The target is a DUF7683 domain-containing protein from Sphingobacterium.

Target sequence: MKLERVIEVYRKKDECHINSYVINLDAEGILEVLDDLILNEDDWPEEIYDPYYLTESQVERLKPFLTEPLHTDFENNLYELMCYGVE

Starting minibinder: SALPGSSYVRYRLEGAWMHLRVARVNGKHIPEVEMDVEPEQAEEFLRALVRVASRFGFSDEELEELAEQLEQRYGEEVARVFRELVRRARQ

Predicted structure:
């Protein structure tokens, strides 16, 4: 199983999925960039399997590692860090 | 874009949790949802469920199947709130 970590963008108003941005970092790299990310107590150590809401600062720090440019609108959109299993 | 294979999503907030497992079988999504949430937290978790369903591209039939699971496990009010959130999302 391969793991892919993604910023998912949803519209707050209606929960509609807007776009996905693949993060070109593994879990260790993400944790280094997001040194303020507090993992859930029972998430896997040094892995990021659970979803986490992202702050504006966290999204900005991840931008250099995305394959596509991301224009943020935190008033209207929600940003989540997601992990997917890909077989 | 559709996700391949099976996916597992877990949401946690202040001791409450929701798990969603989505298997993909013959081009259909087969969801299994489980929650342990306080009544005042239910809507937030149901909004998250709608977001994940939107991300996976659930059809109307698949959304109704998920609503039926919620009704069977957690009662009519939880399912009603979910169906209302889905209705808003489709506008």
């Amino acid at each position: 199983m391969k793991l892919e970590r993604v910023i998912e963008v949803y519209r707050k108003k209606d929960e509609c999925h807007i776009n996905s941005y693949v993060i070109n970092l593994d879990a260790e790299g993400i944790l280094e960039v997001l040194d303020d990310l507090i993992l859930n107590e029972d998430d896997w150590p040094e892995e990021i399997y659970d979803p986490y809401y992202l702050t504006e600062s966290q999204v900005e720090r991840l931008k250099p590692f995305l394959t596509e440019p991301l224009h943020t609108d935190f008033e209207n959109n929600l940003y989540e860090l997601m992990c997917y299993g890909v077989e | 874009s559709a996700l391949p294979g099976s996916s597992y999503v877990r949401y946690r907030l202040e001791g409450a949790w929701m798990h969603l497992r989505v298997a993909r079988v013959n081009g259909k999504h087969i969801p299994e949802v489980e929650m342990d949430v306080e009544p005042e937290q239910a809507e937030e978790f149901l909004r998250a469920l709608v977001r994940v369903a939107s991300r996976f591209g659930f059809s109307d039939e698949e959304l109704e199947e998920l609503a039926e699971q919620l009704e069977q496990r957690y009662g009519e009010e939880v399912a009603r709130v979910f169906r209302e959130l889905v209705r808003r999302a489709r506008q």

All structures and outcomes described here are computed predictions that have not been checked by measurement.

## Variant 1

Q: Do the binder changes Arg51Asn and Arg55Lys reduce affinity for the target?

A: Yes, predicted affinity falls far below that of the starting design, the first reference. Both arginines sit on the binder's first helix, where Arg51 forms salt bridges with target Glu15 and Glu80, and Arg55 with target Glu8. The variant has no reliable modelled placement, perhaps because short, neutral asparagine cannot bridge two acids.

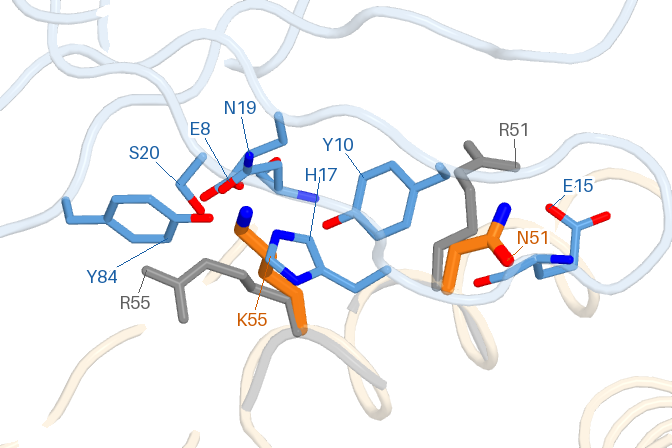
Arg51Asn and Arg55Lys overlaid on the reference pose (old side chains gray, new orange), with target residues including Glu8, Tyr10 and Glu15 in blue. Each close-up shows one of several predicted models, with close polar atoms joined by dashes; the text goes by what most predictions agree on, which may be fewer bonds.

## Variant 2

Q: Could you tell me whether Ser6Asn with Arg47Ala tends to improve or spoil binding?

A: It is predicted to spoil it badly. In the reference, loop residue Ser6 only grazes target Gly85, while helical Arg47 pairs with target Glu15. Alanine cannot form that salt bridge, which may be why no convincing complex emerges.

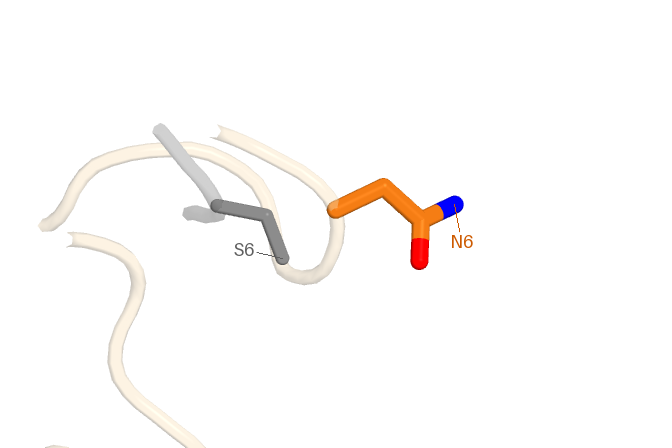
Ser6Asn overlaid on the reference pose, with no target residue close enough to draw.

## Variant 3

Q: With Arg10Ile, Arg12Glu and Glu44Tyr, does the binder hold more tightly or more loosely than the reference?

A: Far more loosely, by prediction, and its position is uncertain. On the first strand, Arg10 originally pairs with target Asp42 and Asp50, and Arg12 with Asp42; helical Glu44 hardly meets target Tyr53. Removing two positive charges and adding a negative one probably suits this acidic loop poorly.

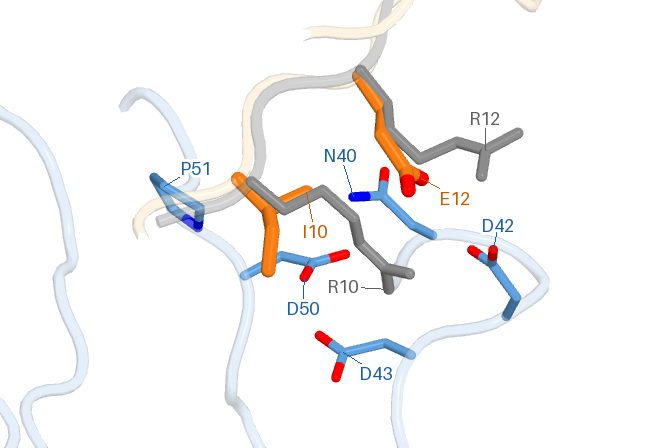
Arg10Ile and Arg12Glu overlaid on the reference pose, near target Asp42, Asp43 and Asp50.

## Variant 4

Q: Do Ala2Leu, Tyr8Trp and Ala48Phe leave binding intact?

A: Yes, and predicted binding improves, making this the reference. None of the old residues has a steady contact, nor does Leu2. On the first strand, Trp8 now lies against target Met1, Tyr49 and Gly85, with a backbone hydrogen bond to Gly85. Helical Phe48 covers target Pro51 and Met82. Elsewhere, binder Ser6 gains a backbone hydrogen bond with target Glu87, while binder Tyr11 loses target Glu80. The larger rings plausibly help by burying nonpolar surface, though neither is tested alone.

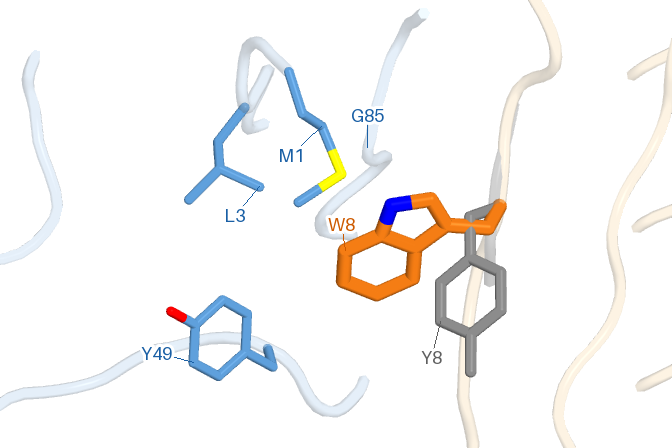
Tyr8Trp near target Met1, Tyr49 and Gly85, with the old binder overlaid on the new pose.

## Variant 5

Q: True or false: Tyr11His with Arg55Tyr binds less tightly than the reference.

A: True, it is predicted to bind much less tightly. On the strand, His11 keeps the contact with target Pro51. Tyr55 rests against target Glu8, His17 and Tyr84, but lacks arginine's salt bridge to Glu8 and hydrogen bond to target Ser20. Packing seems a poor substitute for those polar links.

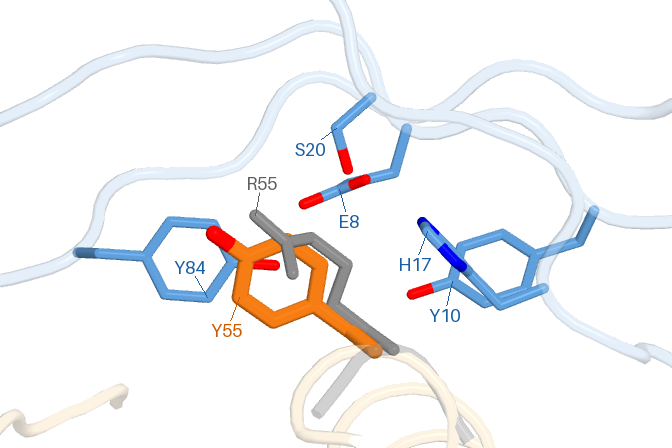
Arg55Tyr among target Glu8, His17, Ser20 and Tyr84.

## Variant 6

Q: Do Arg12Tyr, Arg47Thr and Ser54Ala reduce affinity?

A: Yes, computed affinity drops steeply, with no dependable docking. In the reference, Arg12 lies against target Asp42 and Asp50, Arg47 pairs with target Glu15, and helical Ser54 hydrogen-bonds to the backbone of target His17. Losing two charges and serine's hydroxyl may loosen both strand and helix.

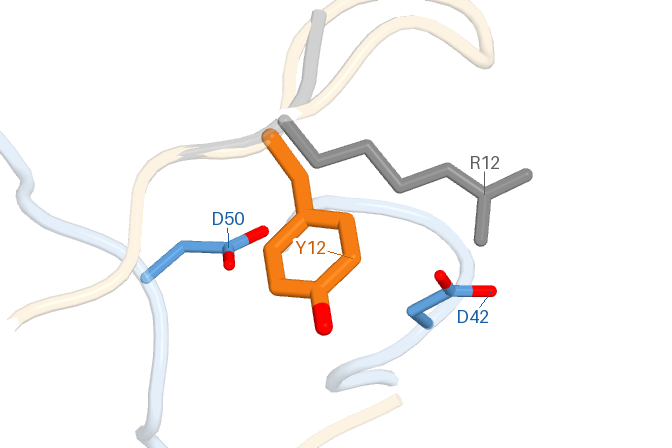
Arg12Tyr overlaid on the reference pose, beside target Asp42 and Asp50.

## Variant 7

Q: Does Val9Asn with Arg47Asn tend to improve or spoil binding?

A: It spoils modelled binding severely, leaving the placement unresolved. Strand residue Val9 normally leans on target Tyr84, a ring that polar asparagine probably suits less well. The other change removes the charge that pairs with target Glu15.

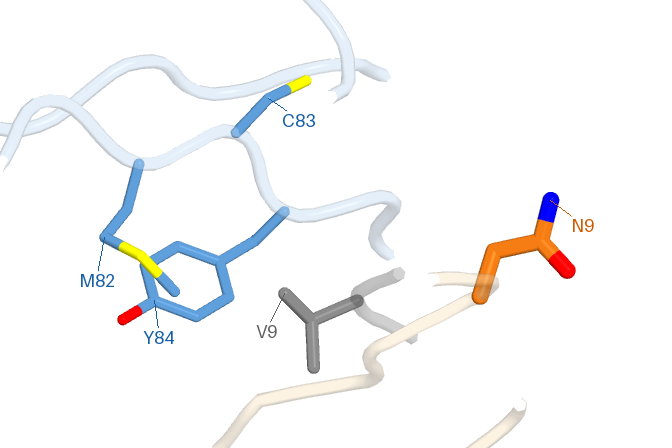
Val9Asn overlaid on the reference pose, near target Met82, Cys83 and Tyr84.

## Variant 8

Q: Would you kindly say whether Ser7Val with Leu13Lys binds more tightly or more loosely?

A: More tightly than the reference, by prediction, so both first-strand changes carry forward. Ser7 only brushes target Gly85 and Val86, whereas Val7 settles against target Tyr84. Valine offers nonpolar surface and favors strands, which could explain the gain. Position 13 has no steady contact either way, though it may contribute indirectly.

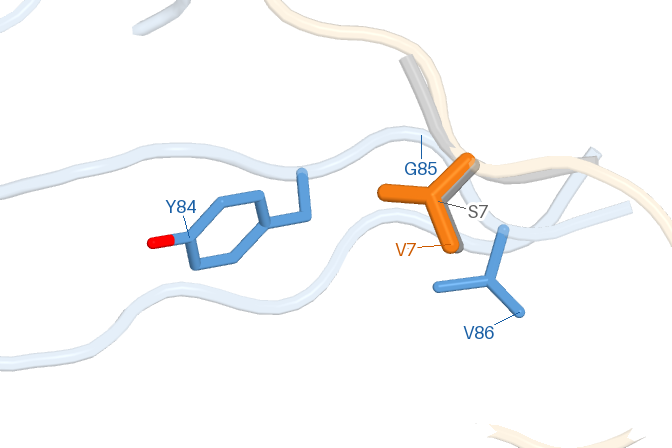
Ser7Val beside target Tyr84, Gly85 and Val86.

## Variant 9

Q: Do Arg47Tyr and Arg55Leu leave binding intact?

A: No, they greatly impair predicted binding, and no trustworthy complex appears. The arginines pair with target Glu15 and Glu8 respectively. Neither replacement is charged, and leucine's side chain cannot hydrogen-bond to target Ser20, so the helix probably loses its anchors.

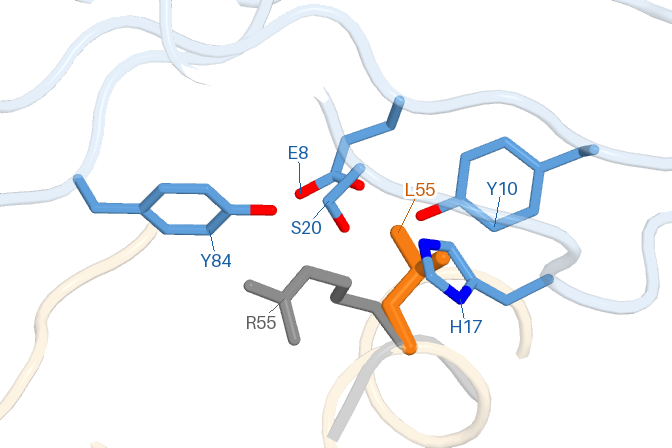
Arg55Leu overlaid on the reference pose, near target Glu8, His17 and Ser20.

## Variant 10

Q: True or false: Arg10His with Arg55Tyr binds less tightly than the reference.

A: True, expected binding is far weaker, with no clear placement. Reference Arg10 pairs with target Asp43 and Asp50 and lies along target Tyr49. Histidine, shorter and mostly neutral, probably cannot serve both acids, while Tyr55 again removes the charge facing target Glu8.

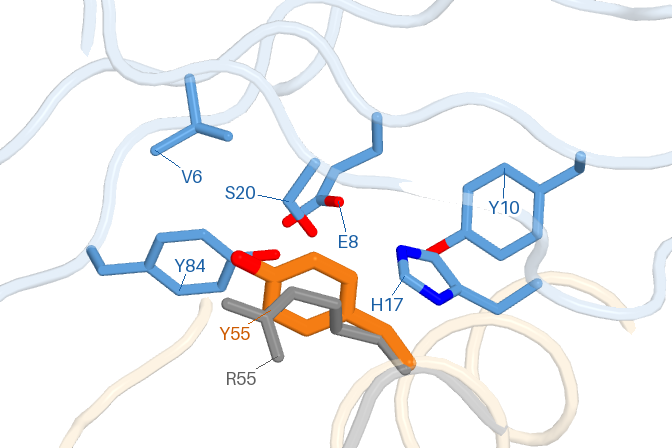
Arg55Tyr overlaid on the reference pose, near target Glu8, His17 and Ser20.

## Variant 11

Q: Do Val50Leu and Gln72Glu reduce affinity?

A: No, predicted affinity increases, and this becomes the reference. Neither position, on the first and second helices respectively, steadily contacts the target before or after. Binder Arg12 trades contacts with target Asn40 and Asp42 for a hydrogen bond to target Glu41's backbone and packing against target Asp50. The contacts do not clearly explain the gain.

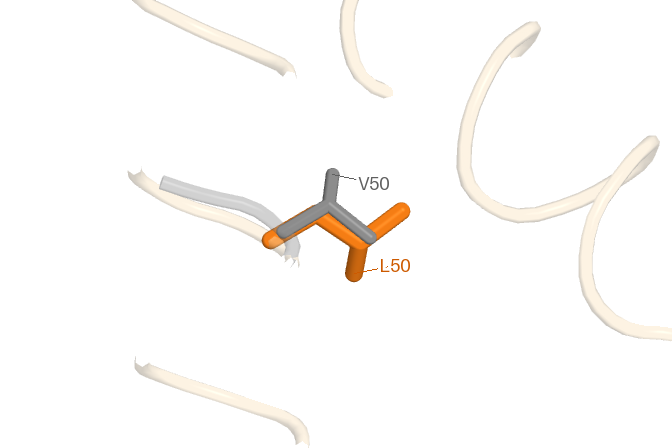
Val50Leu, with no target residue close enough to draw.

## Variant 12

Q: Could you tell me whether Ser6Asn, Arg10Ile and Arg47Tyr together improve or spoil binding?

A: They are predicted to spoil it badly. Asn6 keeps the backbone hydrogen bond with target Glu87, but Ile10 loses the salt bridges to target Asp43 and Asp50 and only skims that loop. Tyr47 hydrogen-bonds to target Glu15 in place of a salt bridge. The lost charge pairs likely outweigh the new contacts.

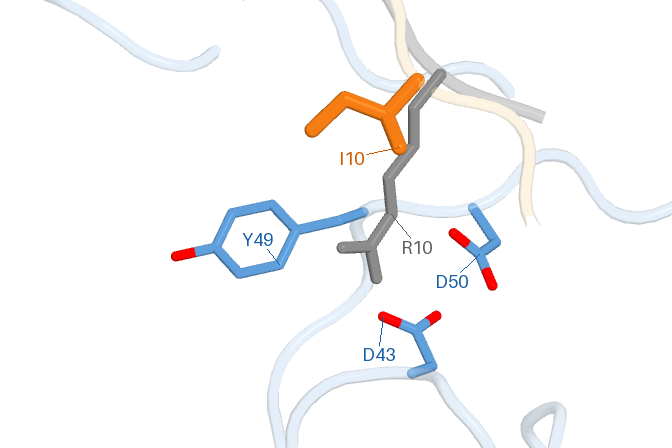
Arg10Ile near target Asp43, Tyr49 and Asp50.

## Variant 13

Q: Do Arg10Lys, Arg12Gln and Arg47Leu make binding tighter or looser?

A: Much looser than the reference, by prediction. Lys10 preserves the contacts with target Asp43, Tyr49 and Asp50. Gln12 still touches Asp50 and Leu47 meets target Glu15, but neither forms a salt bridge, and binder Trp8 loses target Tyr49. The neutral replacements are the likelier cause, although lysine is not tested alone.

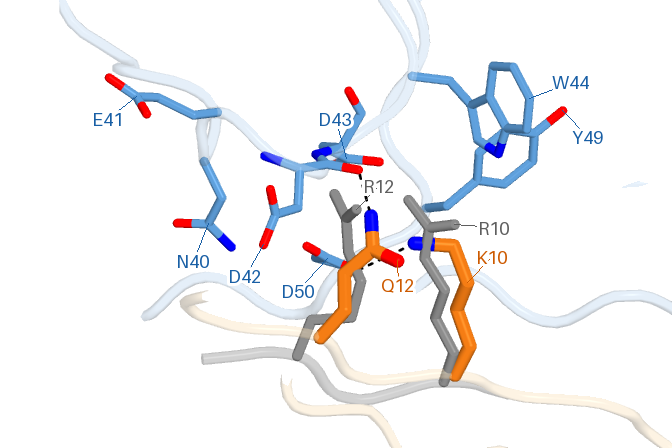
Arg10Lys and Arg12Gln near target Asp42, Asp43, Tyr49 and Asp50.

## Variant 14

Q: Do Arg47Asn and Arg55Thr leave binding intact?

A: No, modelled binding suffers heavily, and the binder finds no definite position. Both replacements are polar, but presumably lack the reach and charge that let the arginines engage target Glu15 and Glu8.

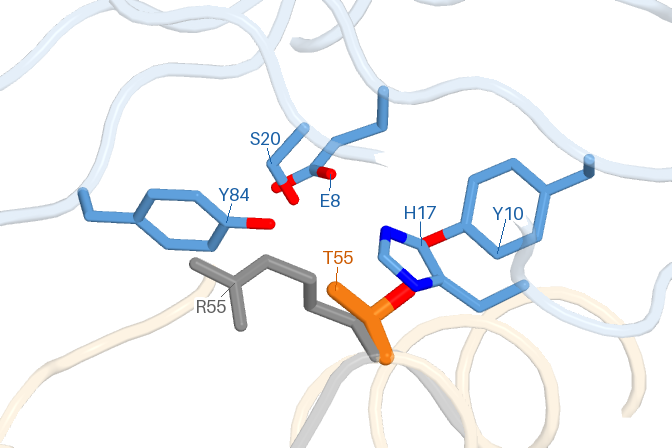
Arg55Thr overlaid on the reference pose, near target Glu8, His17 and Ser20.

## Variant 15

Q: True or false: the Phe48Tyr, Arg51Met and Arg55Ile variant binds less tightly than the reference.

A: True, far less tightly in the prediction, which yields no reliable complex. Tyr48 adds a hydroxyl where phenylalanine meets target Pro51 and Met82. Probably more costly, Met51 and Ile55 cannot reproduce the salt bridges to target Glu15, Glu80 and Glu8, or the hydrogen bonds to target Tyr53 and Ser20.

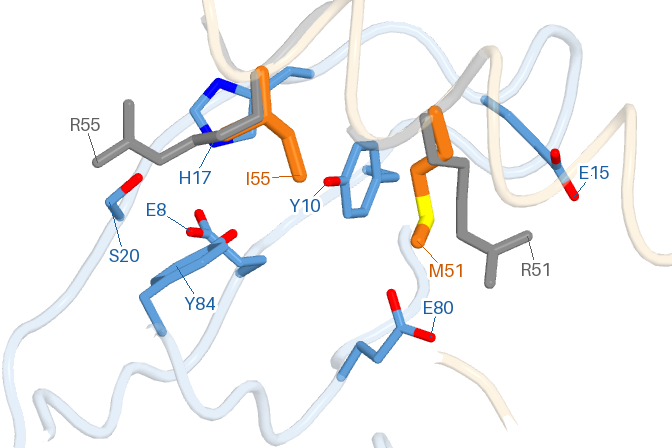
Arg51Met and Arg55Ile overlaid on the reference pose, near target Glu8, Tyr10, Glu15 and Glu80.

## Variant 16

Q: Do Arg47Lys and Phe56Tyr reduce affinity?

A: Yes, predicted affinity decreases sharply. Helical Tyr56 rests against target Tyr84 as phenylalanine does, but Lys47 scarcely reaches target Glu15, and the salt bridge disappears. This suggests that arginine's length and shape matter alongside its charge, though the added hydroxyl may also carry a cost.

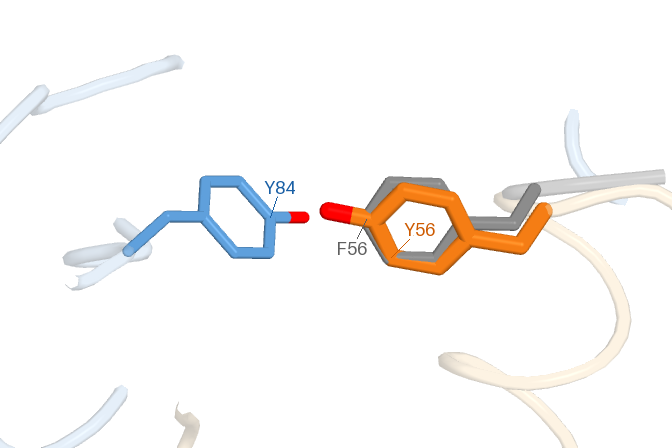
Phe56Tyr beside target Tyr84.

## Variant 17

Q: Does Arg47Thr with Arg51Pro tend to improve or spoil binding?

A: It greatly spoils computed binding, leaving no credible docking. Both arginines that pair with target Glu15 are gone, including the one that also engages target Tyr10, Tyr53 and Glu80. Proline may additionally distort the helix.

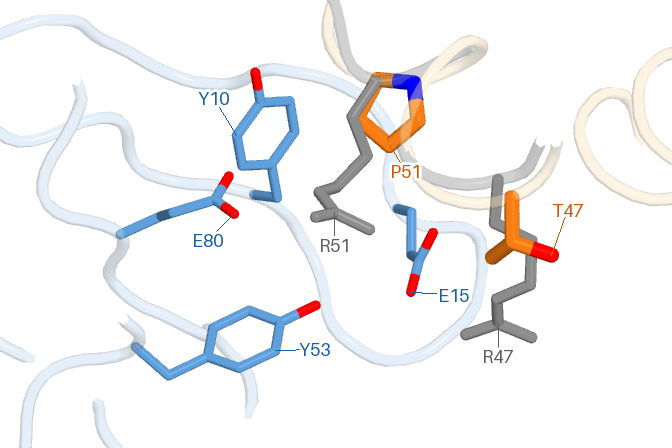
Arg47Thr and Arg51Pro overlaid on the reference pose, near target Tyr10, Glu15, Tyr53 and Glu80.

## What the predictions favor

The best design is variant 11, predicted to bind far better than the start. It carries Ala2Leu, Ser7Val, Tyr8Trp, Leu13Lys, Ala48Phe, Val50Leu and Gln72Glu.

Final sequence: SLLPGSVWVRYRKEGAWMHLRVARVNGKHIPEVEMDVEPEQAEEFLRFLLRVASRFGFSDEELEELAEQLEERYGEEVARVFRELVRRARQ

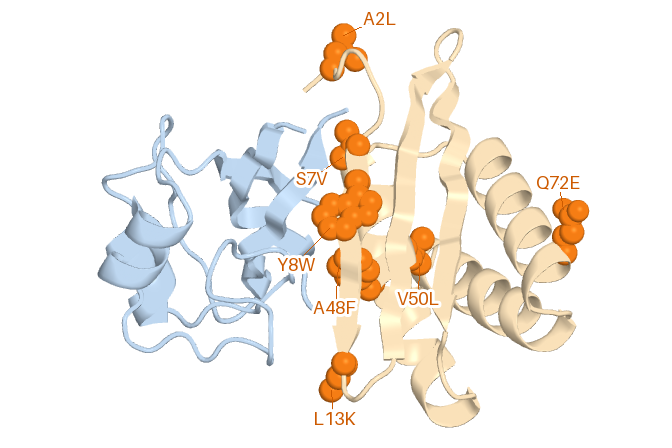
The final complex, with the target pale blue, the binder pale orange and side chains that differ from the start as orange spheres.

The predictions favor arginines facing the target's acids: binder positions 10 and 12 at the loop bearing Asp43 and Asp50, position 47 at Glu15, 51 at Glu15 and Glu80, and 55 at Glu8. Every variant replacing any of them fares far worse, although none isolates a single change.

They also favor nonpolar or aromatic side chains nearby: binder Val7, Val9 and Phe56 against target Tyr84, Trp8 against target Met1 and Tyr49, and Phe48 against target Pro51 and Met82. Binder positions 6, 8 and 54 add hydrogen bonds to the target's backbone.

On this evidence, add packing where contact is sparse, and avoid neutral or acidic replacements for the interface arginines. At position 47, even lysine looks risky.